User: The target is the ChrB C-terminal domain-containing protein from the Terrabacteria group.

Target sequence: MKWVTWENIGVDRMACCWLIKKFIDKEAEFIFIPEGIQEIPDGTKGFDIPGAEFSHRKGQCSFYSLLNHYNFDDSILNRIAQIVDEADTVQEVFLEPVAPGLDYICDGISLISKDDYEALERGFIIYDALYAMIKDSSQ

Starting minibinder: SMTAAELEEFHLSLTANNFSAEELRRRLRILEDAAEETDDGDDEAHAYIYYSKRKINRELAAIARRAQ

In silico complex, binder last:
Amino acid sequence: MKWVTWENIGVDRMACCWLIKKFIDKEAEFIFIPEGIQEIPDGTKGFDIPGAEFSHRKGQCSFYSLLNHYNFDDSILNRIAQIVDEADTVQEVFLEPVAPGLDYICDGISLISKDDYEALERGFIIYDALYAMIKDSSQ
Amino acid sequence: SMTAAELEEFHLSLTANNFSAEELRRRLRILEDAAEETDDGDDEAHAYIYYSKRKINRELAAIARRAQ
């Protein structure tokens, strides 16, 4: 399936792409379109775009929207959702101390990458590592 | 309070313009007020507020890094 979001991916869209590719649609192909474009190509699924099926809602990031829609019951993914939510929003106090560091590193990945496809490749490694660490810590 | 259509135009203006840090901070305050005045169930309005704030905060951070 083809999945569409805005270009210049950061902490939230890297997480969403990772969740989609690894847990939802192993045949996922990602298309990155200019920010502000509302028309989503026929035969694709939109995410993290205003009005898209899996967009941010008040109090809920797009990653949570994906988890809820696909009925995931995975404590590791729920904790990643909290980390991403804290990283992508303004916080006075972080319940997840990794959140600001994750946001900073994802911004750095974008700076060193030639395009969003290269940034996503690197982001997949980061989220695989995050998943592994949370899994190890919960044993 | 701002409608979803007005918030969409606000978001597009952030893409179309190269605002200074002071101009960006004023716009951030406008969005914060809009969030307080917008019905919790207006998903489209809140999405535009969220994505606009994210864009402003990323640009402010970039400006701060360049000023070092």
């Amino acid at each position: 399936m083809k999945w569409v979001t805005w270009e210049n991916i950061g902490v939230d869209r890297m997480a969403c792409c990772w969740l989609i590719k690894k847990f939802i649609d192993k045949e996922a192909e990602f298309i990155f379109i200019p920010e502000g474009i509302q028309e989503i190509p026929d035969g694709t699924k939109g995410f993290d775009i205003p009005g898209a099926e899996f967009s941010h809602r008040k109090g809920q990031c797009s990653f949570y929207s994906l988890l809820n829609h696909y009925n995931f019951d995975d404590s590791i993914l729920n904790r990643i959702a909290q980390i991403v939510d804290e990283a992508d929003t303004v916080q006075e106090v972080f319940l997840e101390p990794v959140a600001p560091g994750l946001d900073y590193i994802c911004d750095g990945i974008s700076l060193i990458s030639k395009d969003d496809y290269e940034a996503l490749e690197r982001g997949f490694i980061i989220y695989d590592a995050l998943y592994a660490m949370i899994k190890d810590s919960s044993q | 309070s701002m409608t979803a259509a007005e918030l969409e135009e606000f978001h597009l203006s952030l893409t179309a313009n190269n605002f200074s840090a002071e101009e960006l901070r004023r716009r951030l305050r406008i969005l914060e007020d809009a969030a307080e005045e917008t019905d919790d169930g207006d998903d489209e309005a809140h999405a535009y507020i969220y994505y606009s704030k994210r864009k402003i905060n990323r640009e402010l951070a970039a400006i701060a890094r360049r000023a070092q």

Advisor: All structures and binding effects here are computed, not measured, and reflect how a structure prediction model judges the interface.

User: What does Y50S/Y51N/K55Y do to the binder?

Advisor: The modelled interaction gets weaker, so the starting design remains the incumbent. In its third helix, Tyr50 hydrogen-bonds to target Asp88, Tyr51 lies against target Trp6 and Pro50 while bonding to Asp48 and the His56 backbone, and Lys55 forms a salt bridge with target Glu35. The variant cannot be placed reliably on the target, and no single mutation can be blamed.

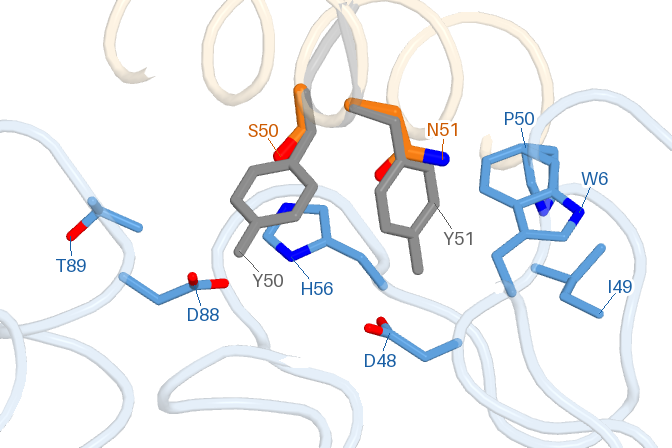
Y51N and Y50S overlaid on the earlier pose near target Trp6, Asp48, His56 and Asp88, with old side chains gray, new ones orange and target residues blue. Throughout, dashed lines are the polar contacts of just the one model drawn; the description keeps to bonds found in a majority of the models.

User: How does R54Q fare?

Advisor: Predicted binding is about the same. Binder Arg54, in the third helix, trades its salt bridge with target Asp88 for a glutamine hydrogen bond. Binder Arg58 picks up a salt bridge to that aspartate, which may compensate. The mutation is not kept.

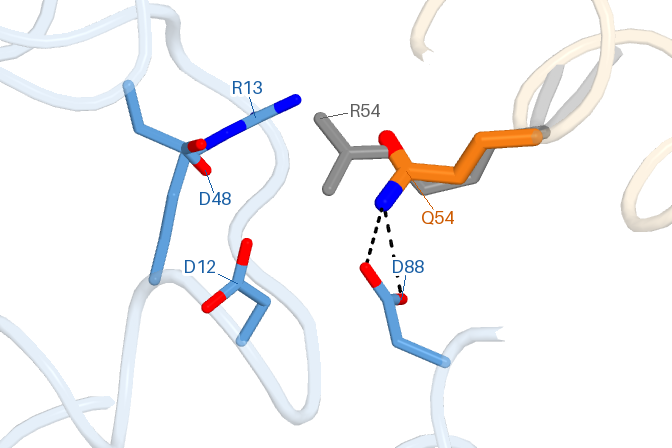
R54Q beside target Asp12, Arg13, Asp48 and Asp88.

User: And D43N/R54E?

Advisor: It performs on a par with the incumbent in silico and is set aside. Binder Asn43 still touches target Arg57 but lacks the aspartate's salt bridge, and Glu54 puts a negative charge near target Asp88. Both changes look unfavorable, so the contacts do not explain the tolerance.

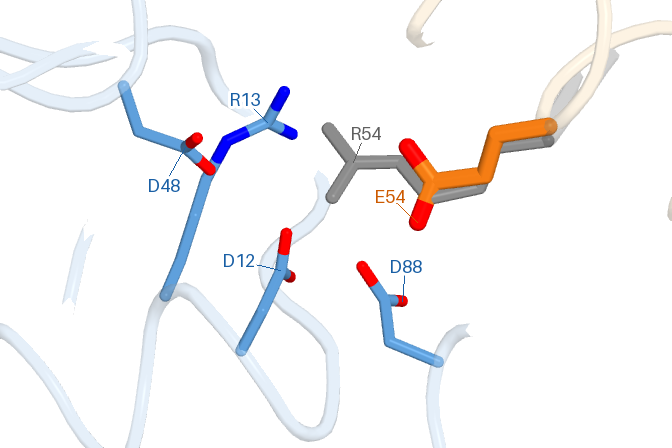
R54E among target Asp12, Arg13, Asp48 and Asp88.

User: What about L12H/H46Q?

Advisor: There is no clear predicted change, and the incumbent stays. Binder position 12, in the first helix, still meets target Gly36, and position 46, in the third, still meets target Lys58. The hydrogen bond to target Gln38 passes from binder Glu8 to Glu44.

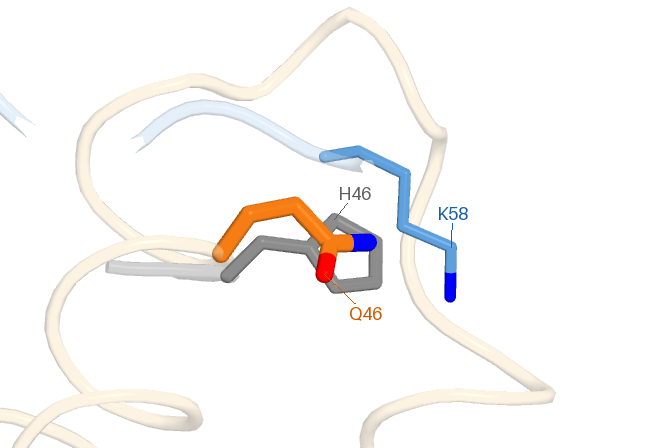
H46Q next to target Lys58.

User: What happens with A47Q?

Advisor: It is predicted to bind better and becomes the incumbent. Binder Ala47, in the third helix, simply rests on target Pro50. Glutamine keeps that contact and hydrogen-bonds to the backbone of target Gly51 and His56. Its longer, polar side chain probably anchors this target loop well enough to outweigh the loss of binder Asp43's salt bridge to target Arg57 and some packing on target Lys58.

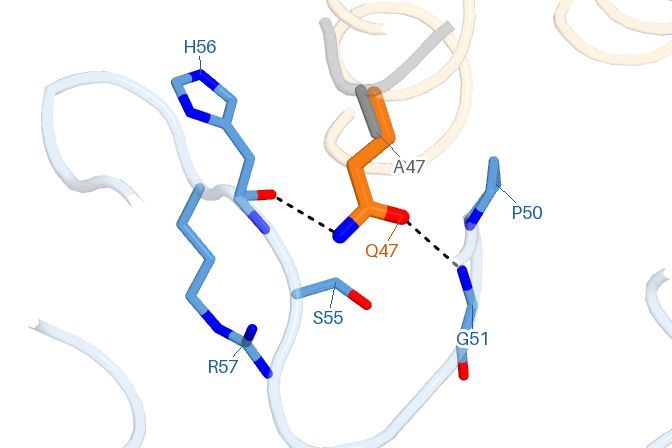
A47Q with target Pro50, Gly51, Ser55, His56 and Arg57.

User: What is the effect of R54P?

Advisor: A large predicted loss, and the variant is dropped. In the incumbent, binder Arg54 pairs with target Asp48 and Asp88; with proline, no dependable binding arrangement emerges. Since glutamine and glutamate are tolerated here in the starting design, the likely cause is the backbone: proline lacks the amide hydrogen a helix needs and tends to kink it.

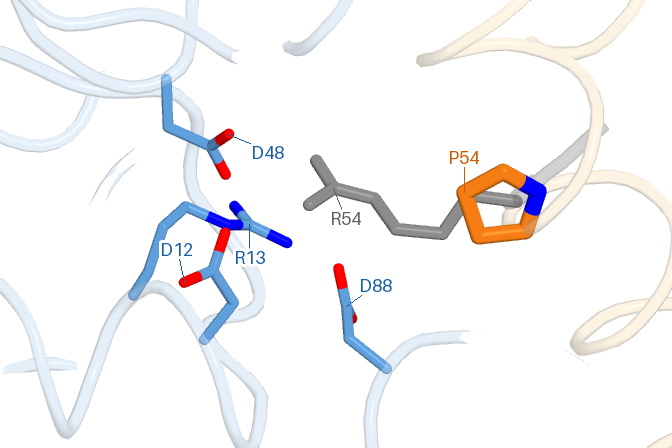
R54P overlaid on the earlier pose near target Asp12, Arg13, Asp48 and Asp88.

User: How about Y50F?

Advisor: The modelled interaction holds steady, with no change of incumbent. Binder Phe50 loses the hydrogen bond to target Asp88 but still leans on target His56, suggesting that the tyrosine hydroxyl adds little here.

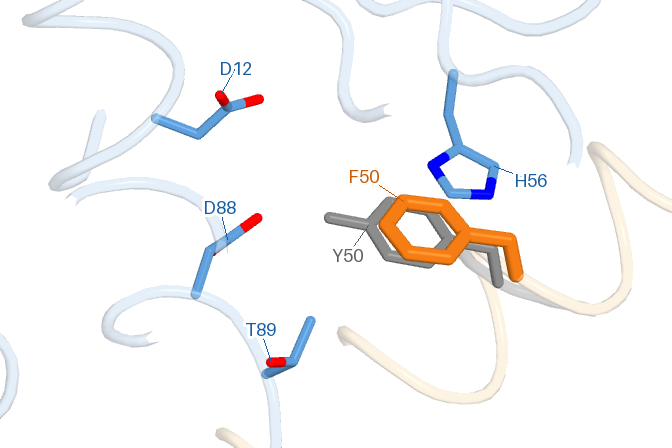
Y50F near target His56, Asp88 and Thr89.

User: What comes of Q47R/R54M/R65D?

Advisor: This variant is predicted to bind far worse and is discarded. It removes binder Gln47, which bonds to the target backbone, and Arg54, which pairs with target aspartates. Binder Arg65, further along the helix, only grazes target Asp107. The first two mutations seem likelier causes, but their effects are not separated, and the variant's placement is too uncertain to interpret.

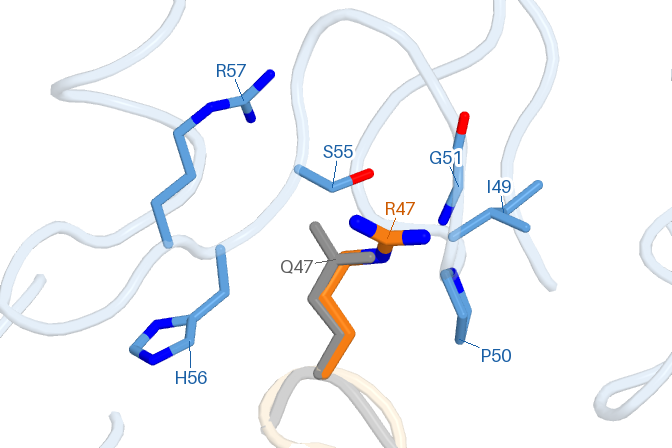
Q47R overlaid on the earlier pose near target Pro50, Gly51 and His56.

User: And Y48W?

Advisor: Y48W is predicted to boost binding, and it joins A47Q in the incumbent. Binder Tyr48, in the third helix, contacts target Gln38 and Pro50, hydrogen-bonding to the former. Tryptophan gives up that bond but extends to target Trp6 and Gly36, while binder Glu44 now bonds to target Gln38. The broader ring plausibly covers this patch more fully.

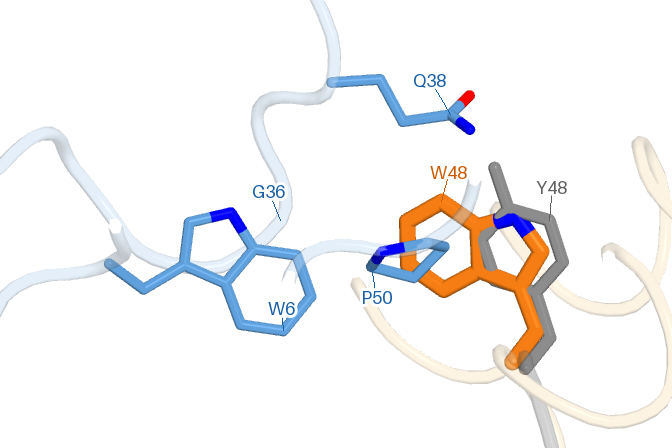
Y48W with target Trp6, Gly36, Gln38 and Pro50.

User: What does Y50H do?

Advisor: It underperforms in silico, so the incumbent stands. Binder His50 keeps the packing on target His56 and the hydrogen bond to Asp88, but no longer reaches Thr89. Binder Arg54 also loses salt bridges to target Asp12 and Asp48, though it moves clear of target Arg13's like charge. The cost may come from this local rearrangement more than from histidine itself.

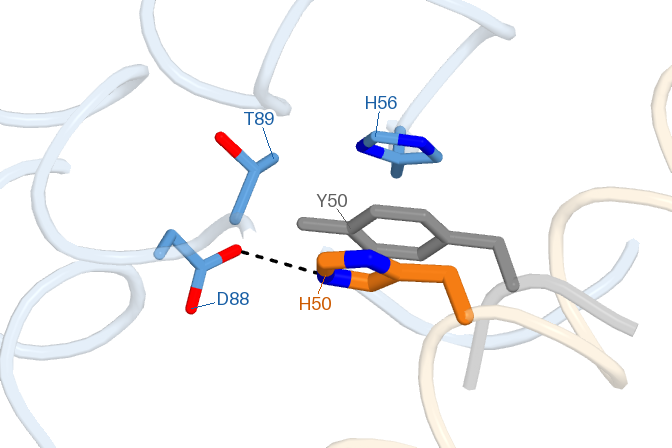
Y50H beside target His56, Asp88 and Thr89.

User: How does Y51S/R58K compare?

Advisor: The modelled interaction gets stronger, and both mutations are carried forward. Binder Ser51 merely brushes target Trp6, giving up the tyrosine's packing and its hydrogen bonds to target Asp48, Ser62 and the His56 backbone. Binder Lys58, in the same helix, keeps salt bridges to target Asp103 and Asp107 but not Asp88. Meanwhile, binder Asp40, Asp43 and Glu44 gain packing on target Lys58, Arg57 and Pro50, respectively. A smaller residue might let the helix settle against that loop, but neither mutation is tested alone.

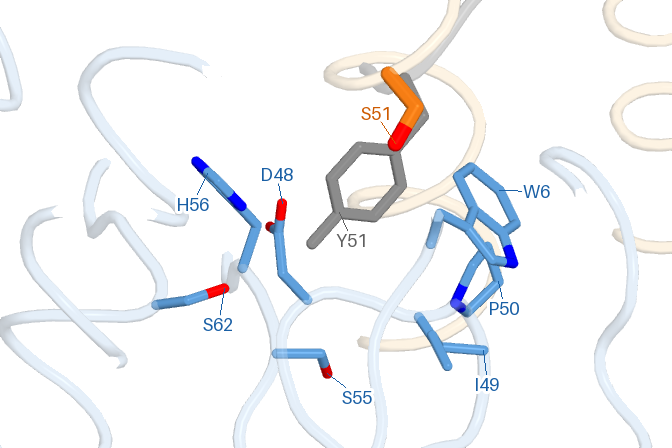
Y51S near target Trp6, Asp48, Pro50, His56 and Ser62.

User: What about E8R?

Advisor: Predicted binding hardly moves, and the incumbent is retained. Either side chain at this first-helix position only skims target Gly36 and Gln38, which may be why reversing the charge matters so little.

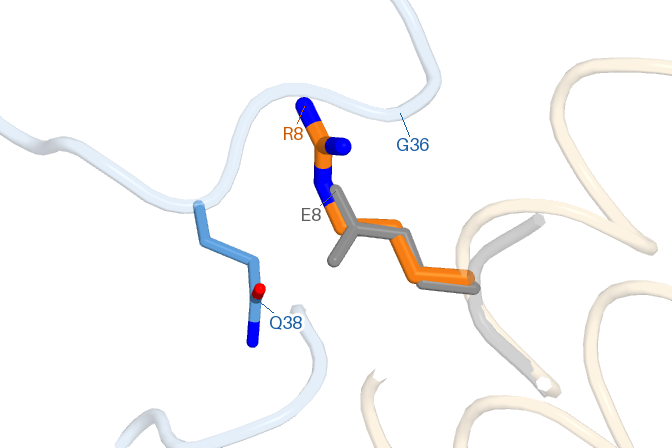
E8R near target Gly36 and Gln38.

User: And E8R/T15L/Y50H?

Advisor: Together they give a predicted gain, and all three enter the incumbent. Binder Arg8 stays peripheral. Leu15, in the first helix, rests against target Glu35, where threonine has no consistent contact. Binder His50 keeps target His56 and Asp88 as partners and loses Thr89. Because E8R alone is neutral and Y50H alone is a loss in an earlier background, leucine is a tempting explanation. However, T15L is not isolated, and histidine may behave differently beside binder Ser51.

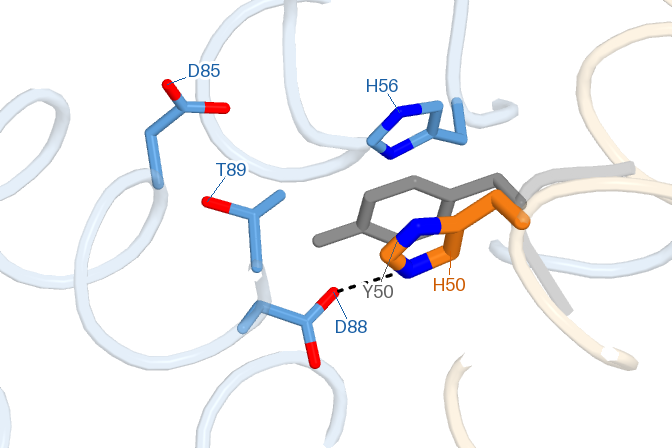
Y50H with target His56, Asp85, Asp88 and Thr89.

User: What happens with N57M?

Advisor: The variant roughly ties with the incumbent in silico and is not adopted. Binder position 57, in the third helix, touches target Val90 either way, and a more hydrophobic side chain brings no evident benefit.

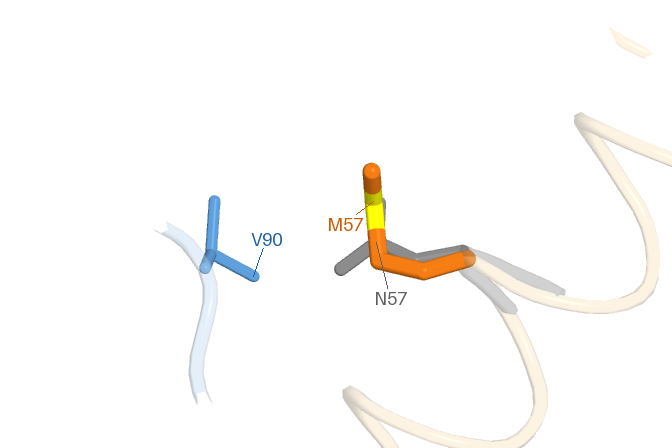
N57M next to target Val90.

User: How does L12N/Q47Y/W48Q fare?

Advisor: It is predicted to diminish binding sharply and is rejected. Binder position 12 remains marginal at target Gly36. Binder Tyr47 packs broadly and bonds to the backbone of target Asp48, but loses glutamine's bond to the His56 backbone. Binder Gln48 retains only target Pro50, leaving Trp6, Gly36 and Gln38, and binder Glu44 loses its bond to target Gln38. Replacing two residues that each improve the prediction probably explains the drop, though their shares are unknown.

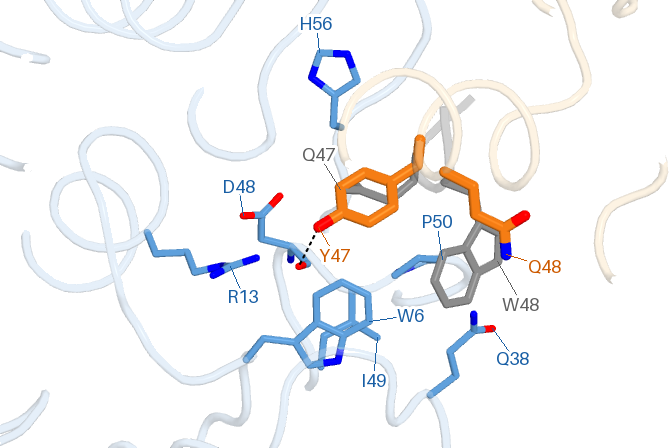
Q47Y and W48Q near target Trp6, Gln38, Asp48, Pro50 and His56.

User: What does L12M/D43E/E44K do?

Advisor: The modelled interaction weakens, leaving the incumbent in place. Binder Met12 scarcely reaches target Gly36, like the leucine, and Glu43 preserves the salt bridge to target Arg57. Binder Lys44, early in the third helix, still lies on target Pro50 and Gly51 but loses the hydrogen bond to Gln38. That is the most visible difference, though not an established cause.

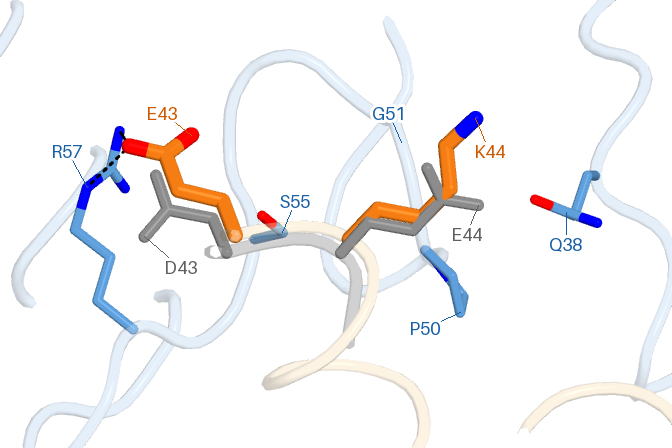
E44K and D43E with target Gln38, Pro50, Gly51 and Arg57.

User: And H11Y/E44Y/N57L?

Advisor: This combination is predicted to bind worse and is not kept. Binder Tyr11, in the first helix, preserves histidine's hydrogen bond to target Glu35 and adds packing on Trp6 and Gly36. Binder Tyr44 still bonds to target Gln38, and Leu57 still meets target Val90. The contacts do not account for the loss, and touching more of the target evidently guarantees nothing.

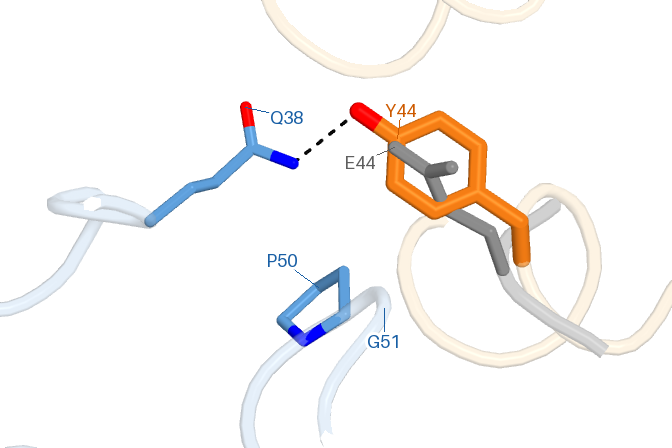
E44Y beside target Gln38, Pro50 and Gly51.

User: What about L15K?

Advisor: Predicted binding is essentially unchanged, so leucine stays. Binder Lys15 replaces packing on target Glu35 with a hydrogen bond to its backbone, suggesting that either kind of contact serves.

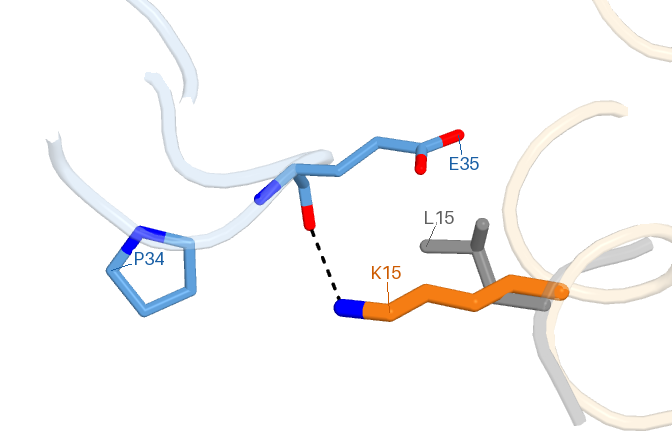
L15K near target Pro34 and Glu35.

User: Which design ranks highest overall, and what does this target want from a binder?

Advisor: The incumbent, carrying E8R/T15L/A47Q/Y48W/Y50H/Y51S/R58K, far outperforms the start in silico and has a confidently predicted interface.

Its sequence: SMTAAELREFHLSLLANNFSAEELRRRLRILEDAAEETDDGDDEAHQWIHSSKRKINKELAAIARRAQ

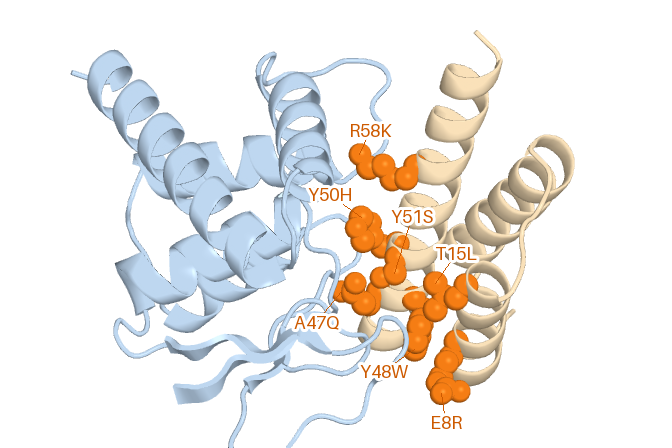
The whole final complex, with the target pale blue, the binder pale orange and side chains that differ from the start as orange spheres.

The predictions favor an interface carried mainly by the binder's third helix. The clearest preferences, each shown by a single mutation, are glutamine at 47, hydrogen-bonding to target Asp48 and the His56 backbone, and tryptophan at 48, covering target Trp6, Gly36, Gln38 and Pro50. A small serine at 51 is favored when paired with lysine at 58. Position 50 holds a ring against target His56, with histidine's merit apparently depending on context.

Around that center, the favored design matches charges. Binder Asp40 and Asp43 face target Lys58 and Arg57, while binder Arg54, Lys55 and Lys58 meet the target's acidic Asp88, Glu35, Asp103 and Asp107, although the charges at 43 and 54 are dispensable in the starting design. Binder Glu44 bonds to target Gln38, and binder His11 and Leu15 engage target Glu35. Binder positions 8, 12, 15, 46 and 57 show some latitude.

The predictions argue against proline within the third helix and against combinations that replace binder Gln47 or Trp48. More tentatively, they disfavor replacing binder Glu44, since both variants that do so underperform but also carry other mutations.